Side-chain swaps in a minibinder against bacterial ribosomal protein bS20

The starting design was a helical minibinder of 94 residues, modelled against bS20, a protein of the small ribosomal subunit in bacteria. All structures and outcomes described here came from computation, and none was measured by experiment.

Target sequence: MAHSKSAQKRVRQNASARARNRWRLRTMREAVKNFHNTLANGSPAEAAEAYKSCSAVIDRSAQKGVIHRNQASRRKSRLNTQLKNKVKG

Starting design: SIEDLRDELKSAKKGLKKIEAAIDRLEAGGDGSVEEFKAAEAAIKALIDEAEAILAEAEEEDDDDKLKNLIKRAIDLLFDADEIVIIYEIKLKQ

The predicted pose of the binder on its target:
């Protein structure tokens, strides 16, 4: 008896958390895709702006616990290297 | 969650199939870039295989903190795999 009410609340909370996690993963994926499009097809200035947006999304995903902070730092560093290479030329 | 990991694994495998199809088309056309795409395919497969190994470990893990770390590691690998797919899909449009 006592478990059914608590279990029902946990089921609803778990479904909402999963939806938020999927949304955050999709948002991060789209930001990374957008950045790679600007690397291939955009100007260095466009790529720099896309990097800023992508970096913010990656940081937010780490802040919300979707990815580890060390993984966020690694990913941002790798993307920044790609931006620097495009700027150089 | 483990369900999120299973979903991401399914998505990564769809991406791998797209690269495999691109390789088939490049080979049929005699395109010189096919070896680069084969290297990308191998890298994607390795990341997926590592994520699948982690999923198997996660299915047997009783400690919530260890489970969360396993899932995050695997999702990060699958995100790397998806990034390779993105890069090479863009190259196909070039």
């Amino acid at each position: 008896m006592a478990h059914s009410k608590s279990a029902q609340k946990r089921v609803r909370q778990n479904a909402s958390a999963r939806a938020r996690n999927r949304w955050r993963l999709r948002t991060m994926r789209e930001a990374v895709k957008n950045f790679h499009n600007t690397l291939a097809n955009g100007s260095p200035a466009e790529a720099a702006e896309a990097y800023k947006s992508c970096s913010a999304v990656i940081d937010r995903s780490a802040q919300k616990g979707v990815i580890h902070r060390n993984q966020a730092s690694r990913r941002k560093s790798r993307l920044n290297t790609q931006l620097k290479n495009k700027v150089k030329g | 969650s483990i369900e999120d990991l299973r979903d991401e694994l399914k998505s990564a495998k769809k991406g791998l199939k797209k690269i495999e199809a691109a390789i088939d088309r490049l080979e049929a056309g005699g395109d010189g870039s096919v070896e680069e795409f084969k290297a990308a395919e191998a890298a994607i497969k390795a990341l997926i295989d590592e994520a699948e190994a982690i999923l198997a470990e996660a299915e047997e893990e009783d400690d919530d903190d260890k489970l969360k770390n396993l899932i995050k590691r695997a999702i990060d690998l699958l995100f790397d795999a998806d990034e390779i797919v993105i890069i090479y899909e863009i190259k196909l449009k070039q």

The binder lay against a largely helical, arginine-rich surface, mainly through its third helix. At one end, binder Lys72 met the target loop running from Gly65 to His68. In the middle, binder Asp76, Asp80 and Glu83 formed salt bridges with a cluster of target arginines (Arg74, Arg75 and Arg78), while Phe79 and Asp82 faced the neighbouring target helix around Arg29. At the far end, binder Ile86, Ile87 and Ile90 gathered around target His36. The binder's first helix added contacts with target Arg18, Leu25 and Arg29.

1. The swap F79M replaced a phenylalanine in the binder's third helix that rested against target Met28, Arg29, Val32 and Arg75. Predicted affinity improved, and this became the best design so far. Met79 kept contact with Met28 and Arg75 but no longer reached Arg29 or Val32. A flexible hydrophobic chain may fit between the target helices more comfortably than a rigid ring, although the contacts alone did not explain the gain.

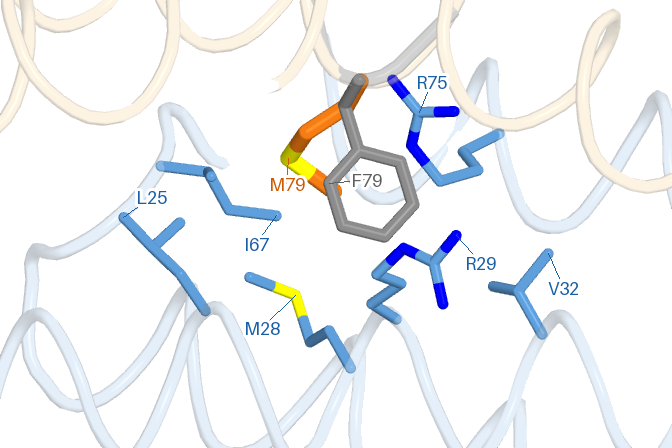
The F79M swap beside target Leu25, Met28, Arg29, Val32, Ile67 and Arg75, with the old side chain gray, the new one orange and target residues blue. Dashes in these pictures mark polar contacts in a single prediction; the text goes by what most predictions agree on, which may be fewer bonds.

2. With Met79 carried forward, I90V shortened a residue late in the third helix that touched target His36 and Asn37. The computed verdict was detrimental, and the swap was discarded. Val90 retained only Asn37, and a distant hydrogen bond from binder Asn69 to target His68 disappeared. Isoleucine's additional carbon probably supplied the reach needed to cover His36.

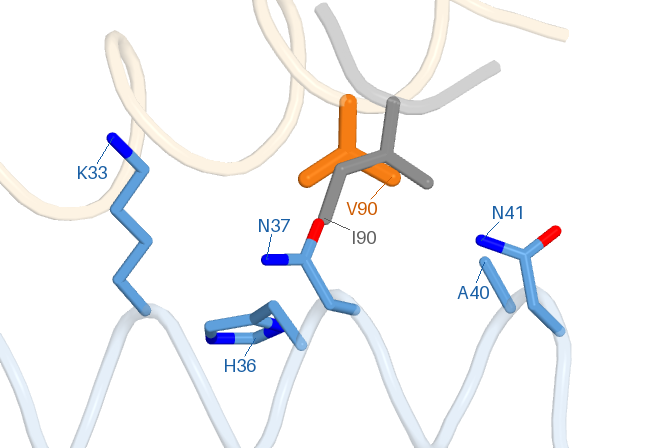
The I90V swap with target Lys33, His36, Asn37, Ala40 and Asn41.

3. D82A removed a third-helix carboxylate that lay against target Arg29 and formed a salt bridge with it. The swap was expected to lower affinity sharply and was not kept. Ala82 only grazed Arg29, which paired with binder Glu8 instead. Binder Ile86 lost contact with Arg29 and Met79 with target Arg75, while contacts at the target loop shifted. In this design, the aspartate may have helped to hold the surrounding interface in place.

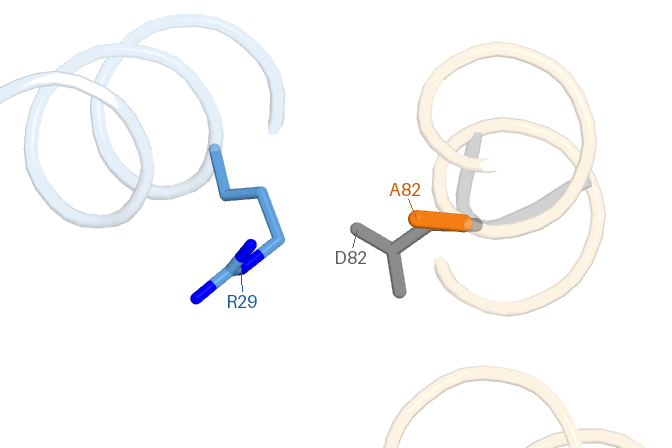
The D82A swap next to target Arg29.

4. D80P put proline in the middle of the third helix, where aspartate had formed salt bridges with target Arg75 and Arg78. The prediction was much weaker binding than for the best design so far. Pro80 scarcely reached Arg78, binder Asp76 lost its salt bridge to target Arg74 and its backbone hydrogen bond with Arg75, and the Asn69 bond was lost. Proline has neither a charge nor an amide hydrogen, so it probably disturbed the helix as well as removing the ion pairs.

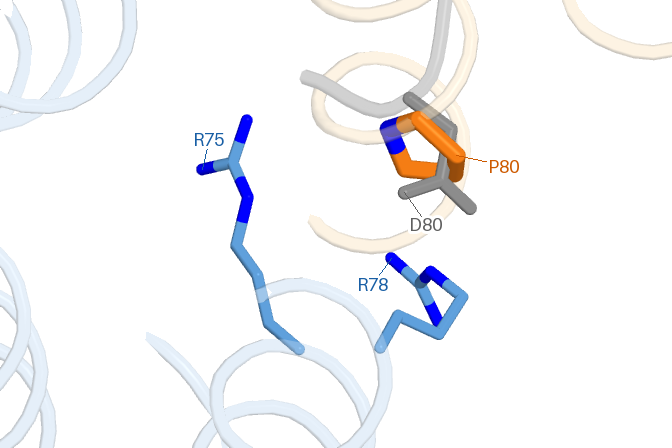
The D80P swap facing target Arg75 and Arg78.

5. E3D shortened an acidic residue in the binder's first helix that formed a salt bridge with target Arg18. With this swap, engagement with the target was predicted to be preserved, and the best design so far stood. Asp3 made only marginal contact with Arg18, and binder Ile86 slipped off target Arg29. The ion pair at this exposed edge seemed to contribute little.

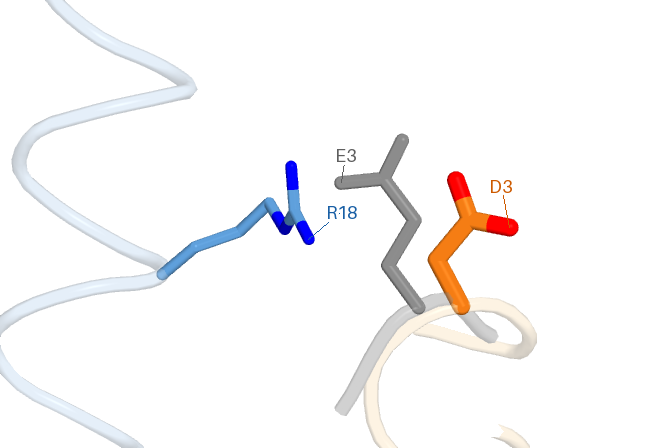
The E3D swap near target Arg18.

6. I87F introduced an aromatic ring at a third-helix position where isoleucine leaned on target His36. Modelled binding trailed far behind that of the best design so far. Phe87 hardly met the histidine; binder Met79 lost target Arg75 and Ile86 lost Arg29, although Glu8 gained a salt bridge to Arg29. The ring was probably too bulky or wrongly shaped for this spot and may have nudged the helix out of position.

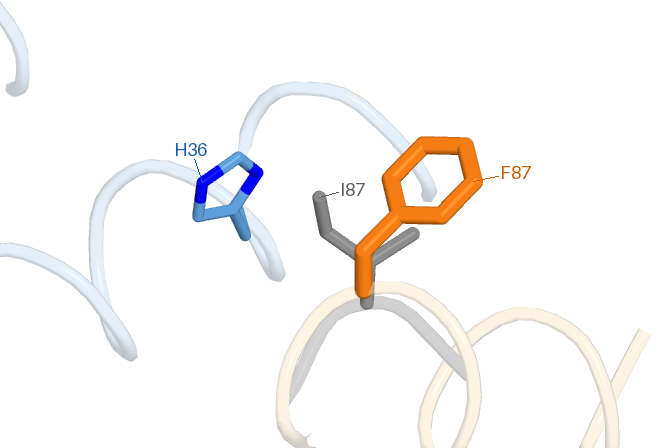
The I87F swap beside target His36.

7. E83I replaced a third-helix glutamate that touched target Val32 and His36, hydrogen-bonded to His36 and formed a salt bridge with Arg75. Predicted affinity was severely compromised, and the swap was dropped. The variant could not be placed reliably on the target, so no new contacts could be assigned. The loss of polar bonds, the awkwardness of a side chain that branches close to the backbone, or both could have been responsible.

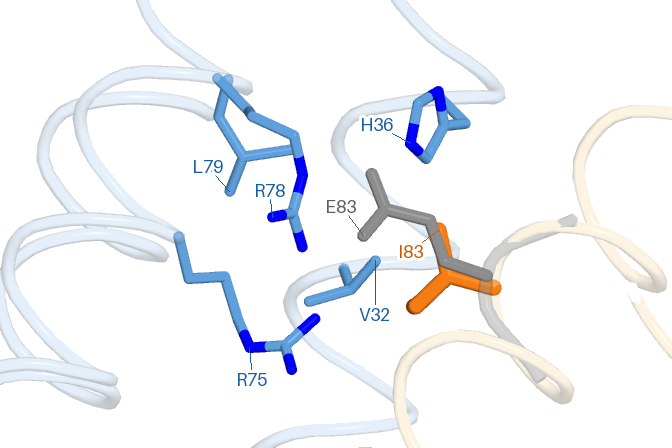
The E83I variant overlaid on the earlier design's pose, with target Val32, His36, Arg75, Arg78 and Leu79.

8. D80W exchanged the aspartate that paired with target Arg75 and Arg78 for a large aromatic residue. The calculation judged the swap detrimental, and Asp80 stayed. Trp80 lay against Arg78 but could form no salt bridge. Binder Asp76 lost its bonds to target Arg75 and Asn69 its bond to His68, while Met79 gained a backbone hydrogen bond with Arg75. Tryptophan cost less than proline had, but the two results together suggested that the arginine cluster favored a negative charge here.

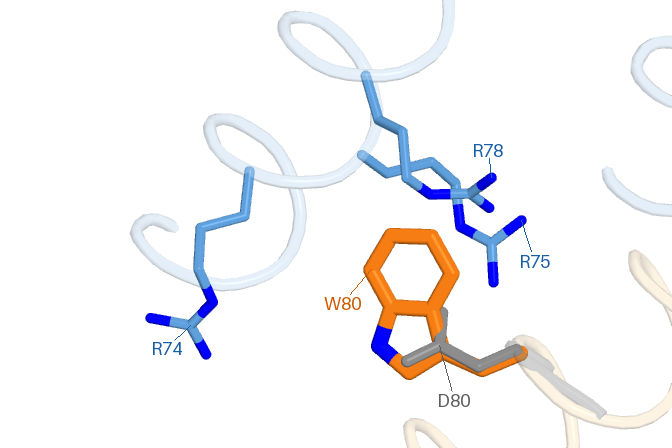
The D80W swap with target Arg74, Arg75 and Arg78.

9. I87V trimmed the binder isoleucine that rested on target His36. This was expected to leave affinity intact, and it did not displace the best design so far. Val87 still touched His36, and nothing changed elsewhere. Read alongside I87F, the result suggested that a compact aliphatic side chain was sufficient at this position.

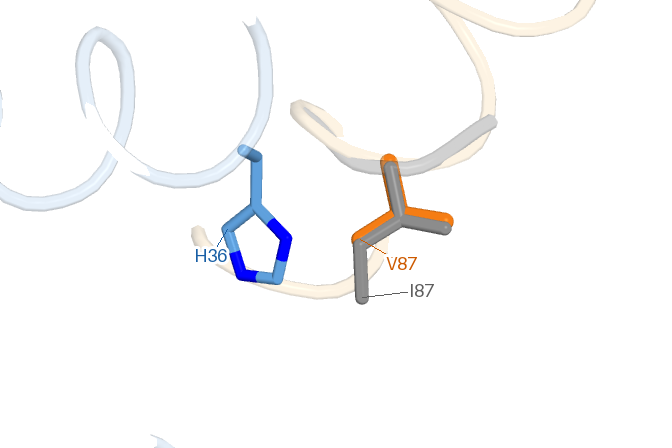
The I87V swap beside target His36.

10. E8L placed leucine in the first helix, where glutamate lay against target Leu25. Binding was predicted to be essentially unchanged, and Glu8 was retained. Leu8 only brushed Leu25, and the hydrogen bond from binder Asn69 to target His68 was lost again. The two leucines apparently sat too loosely together for a hydrophobic gain.

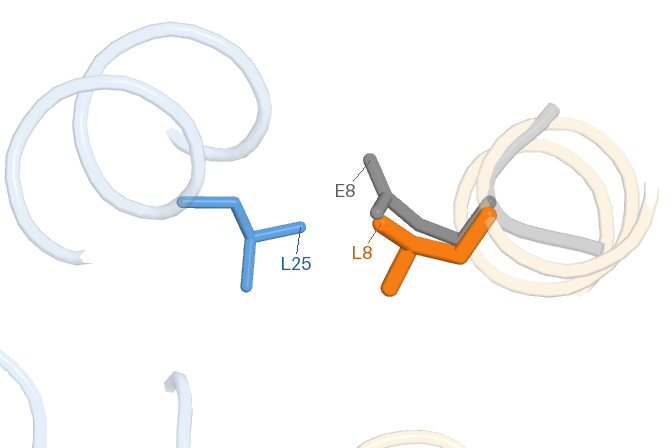
The E8L swap near target Leu25.

11. K72W replaced a third-helix lysine that hydrogen-bonded to the backbone of target Gly65 and touched His68. Engagement with the target was predicted to be enhanced, and this design, carrying both Met79 and Trp72, became the best design so far. Trp72 hydrogen-bonded to the backbone of Gly65 and Val66, lay against Ile67 and His68, and made a backbone hydrogen bond with Gln71, though binder Asn69 gave up its bond to His68. The indole probably suited the loop because it combines a broad surface with a hydrogen-bond donor. Removing a positive charge near a basic target may also have helped.

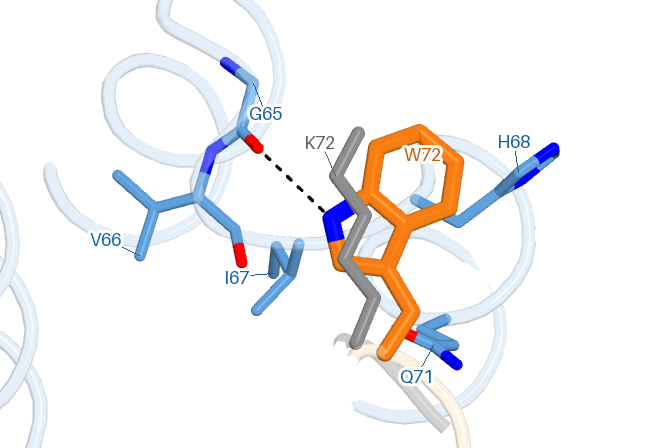
The K72W swap with target Gly65, Val66, Ile67, His68 and Gln71.

12. E3L changed the first-helix glutamate, which now rested against target Arg18 without a salt bridge. Modelled binding resembled that of the best design so far, and the swap was not adopted. Leu3 also rested on Arg18, and binder Asp7 gained a salt bridge with target Arg22. As with E3D, the identity of this residue seemed to matter little.

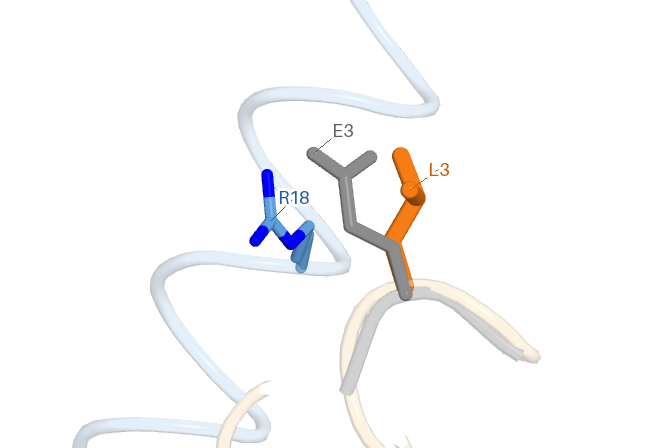
The E3L swap near target Arg18.

13. D82A was applied again, now alongside Trp72, with the aspartate still touching target Arg29 and paired with its charge. Predicted affinity was essentially unaltered, and Asp82 remained. Ala82 stayed against Arg29, while binder Met79 gained contact with Arg29 and Ile75 with target Leu25. Binder Asp4 lost its salt bridge to target Arg18, and Met79 and Ile86 lost the same contacts as in design 3. Glu8 took up Arg29 on both occasions, so that pairing could not explain the different outcomes. A firmer hold on the loop through Trp72 may have made the aspartate dispensable.

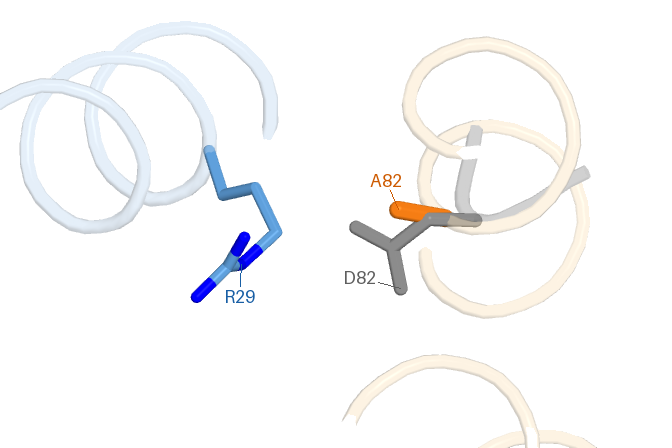
The D82A swap in the Trp72 design, next to target Arg29.

14. D31S altered a binder loop residue that had no lasting contact with the target. The computed verdict was inconsequential, and the swap was not carried forward. Ser31 likewise stayed clear of the target, which probably explained the lack of effect.

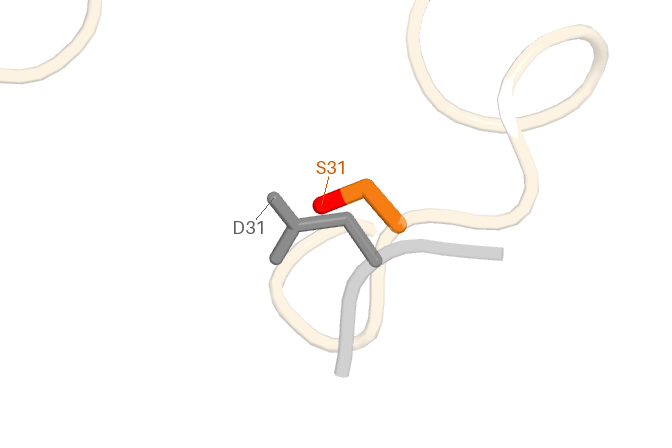
The D31S swap, with no target residue close enough to be drawn.

15. E8K reversed the charge of the first-helix glutamate that touched target Leu25. It was expected to leave affinity much as it was, and the best design so far stood. Lys8 made no persistent contact, and binder Asp4 and Asp7 lost their salt bridges to target Arg18. That these losses were tolerated again suggested a minor role for the first helix.

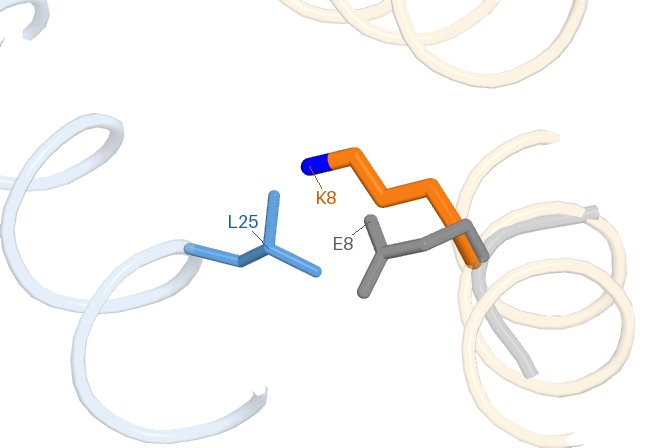
The E8K swap near target Leu25.

16. E83L replaced the glutamate that touched target Val32 and His36, hydrogen-bonded to His36 and now paired with both Arg75 and Arg78. Binding was predicted to be about the same, and Glu83 was kept. Leu83 retained only nonpolar contact with His36; binder Ile86 lost His36, and Asp7 gained a salt bridge with target Arg22. The glutamate's polar bonds therefore appeared dispensable in this design. Leucine may fit the helix better than isoleucine, but Trp72 had been added since E83I, so the two explanations could not be separated.

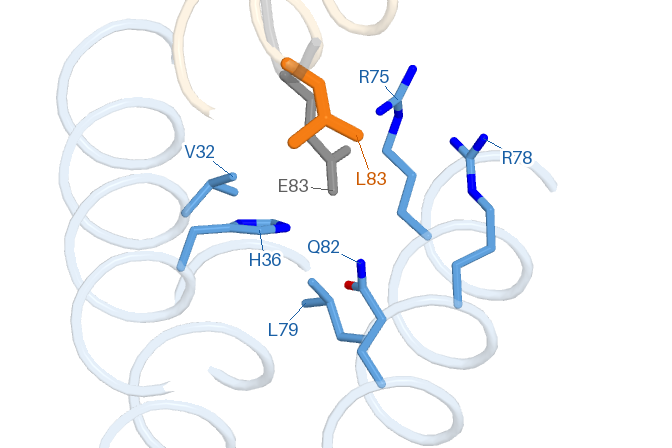
The E83L swap with target Val32, His36, Arg75, Arg78, Leu79 and Gln82.

The best design overall was design 11, which combined F79M and K72W. It was predicted to bind better than the starting design, and its interface was modelled with confidence.

Final design: SIEDLRDELKSAKKGLKKIEAAIDRLEAGGDGSVEEFKAAEAAIKALIDEAEAILAEAEEEDDDDKLKNLIWRAIDLLMDADEIVIIYEIKLKQ

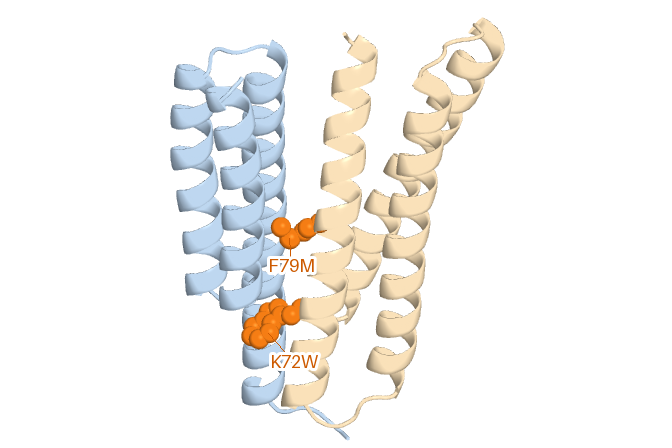
The final complex, with the target pale blue, the binder pale orange and the side chains that differ from the start shown as orange spheres.

The predictions favored a binder whose third helix carried the interface from the target's Gly65 to His68 loop, past the arginine cluster, to His36. They preferred tryptophan to lysine at binder position 72, against the loop, and methionine to phenylalanine at 79, against target Met28 and Arg75. They favored aspartate at 80 facing the arginines, where Asp76 also paired, though it was never varied. Around target His36 they favored aliphatic side chains: isoleucine or valine at 87, and the longer isoleucine at 90.

Asp82 and Glu83 were the safer choices at their positions, since alanine at 82 and leucine at 83 were tolerated with Trp72 present, whereas alanine at 82 and isoleucine at 83 were very costly without it. Binder positions 3, 8 and 31 accepted the swaps tried without predicted gain. The predictions argued against proline or tryptophan at 80, phenylalanine at 87 and valine at 90, and against assuming that a swap would behave alike in every design.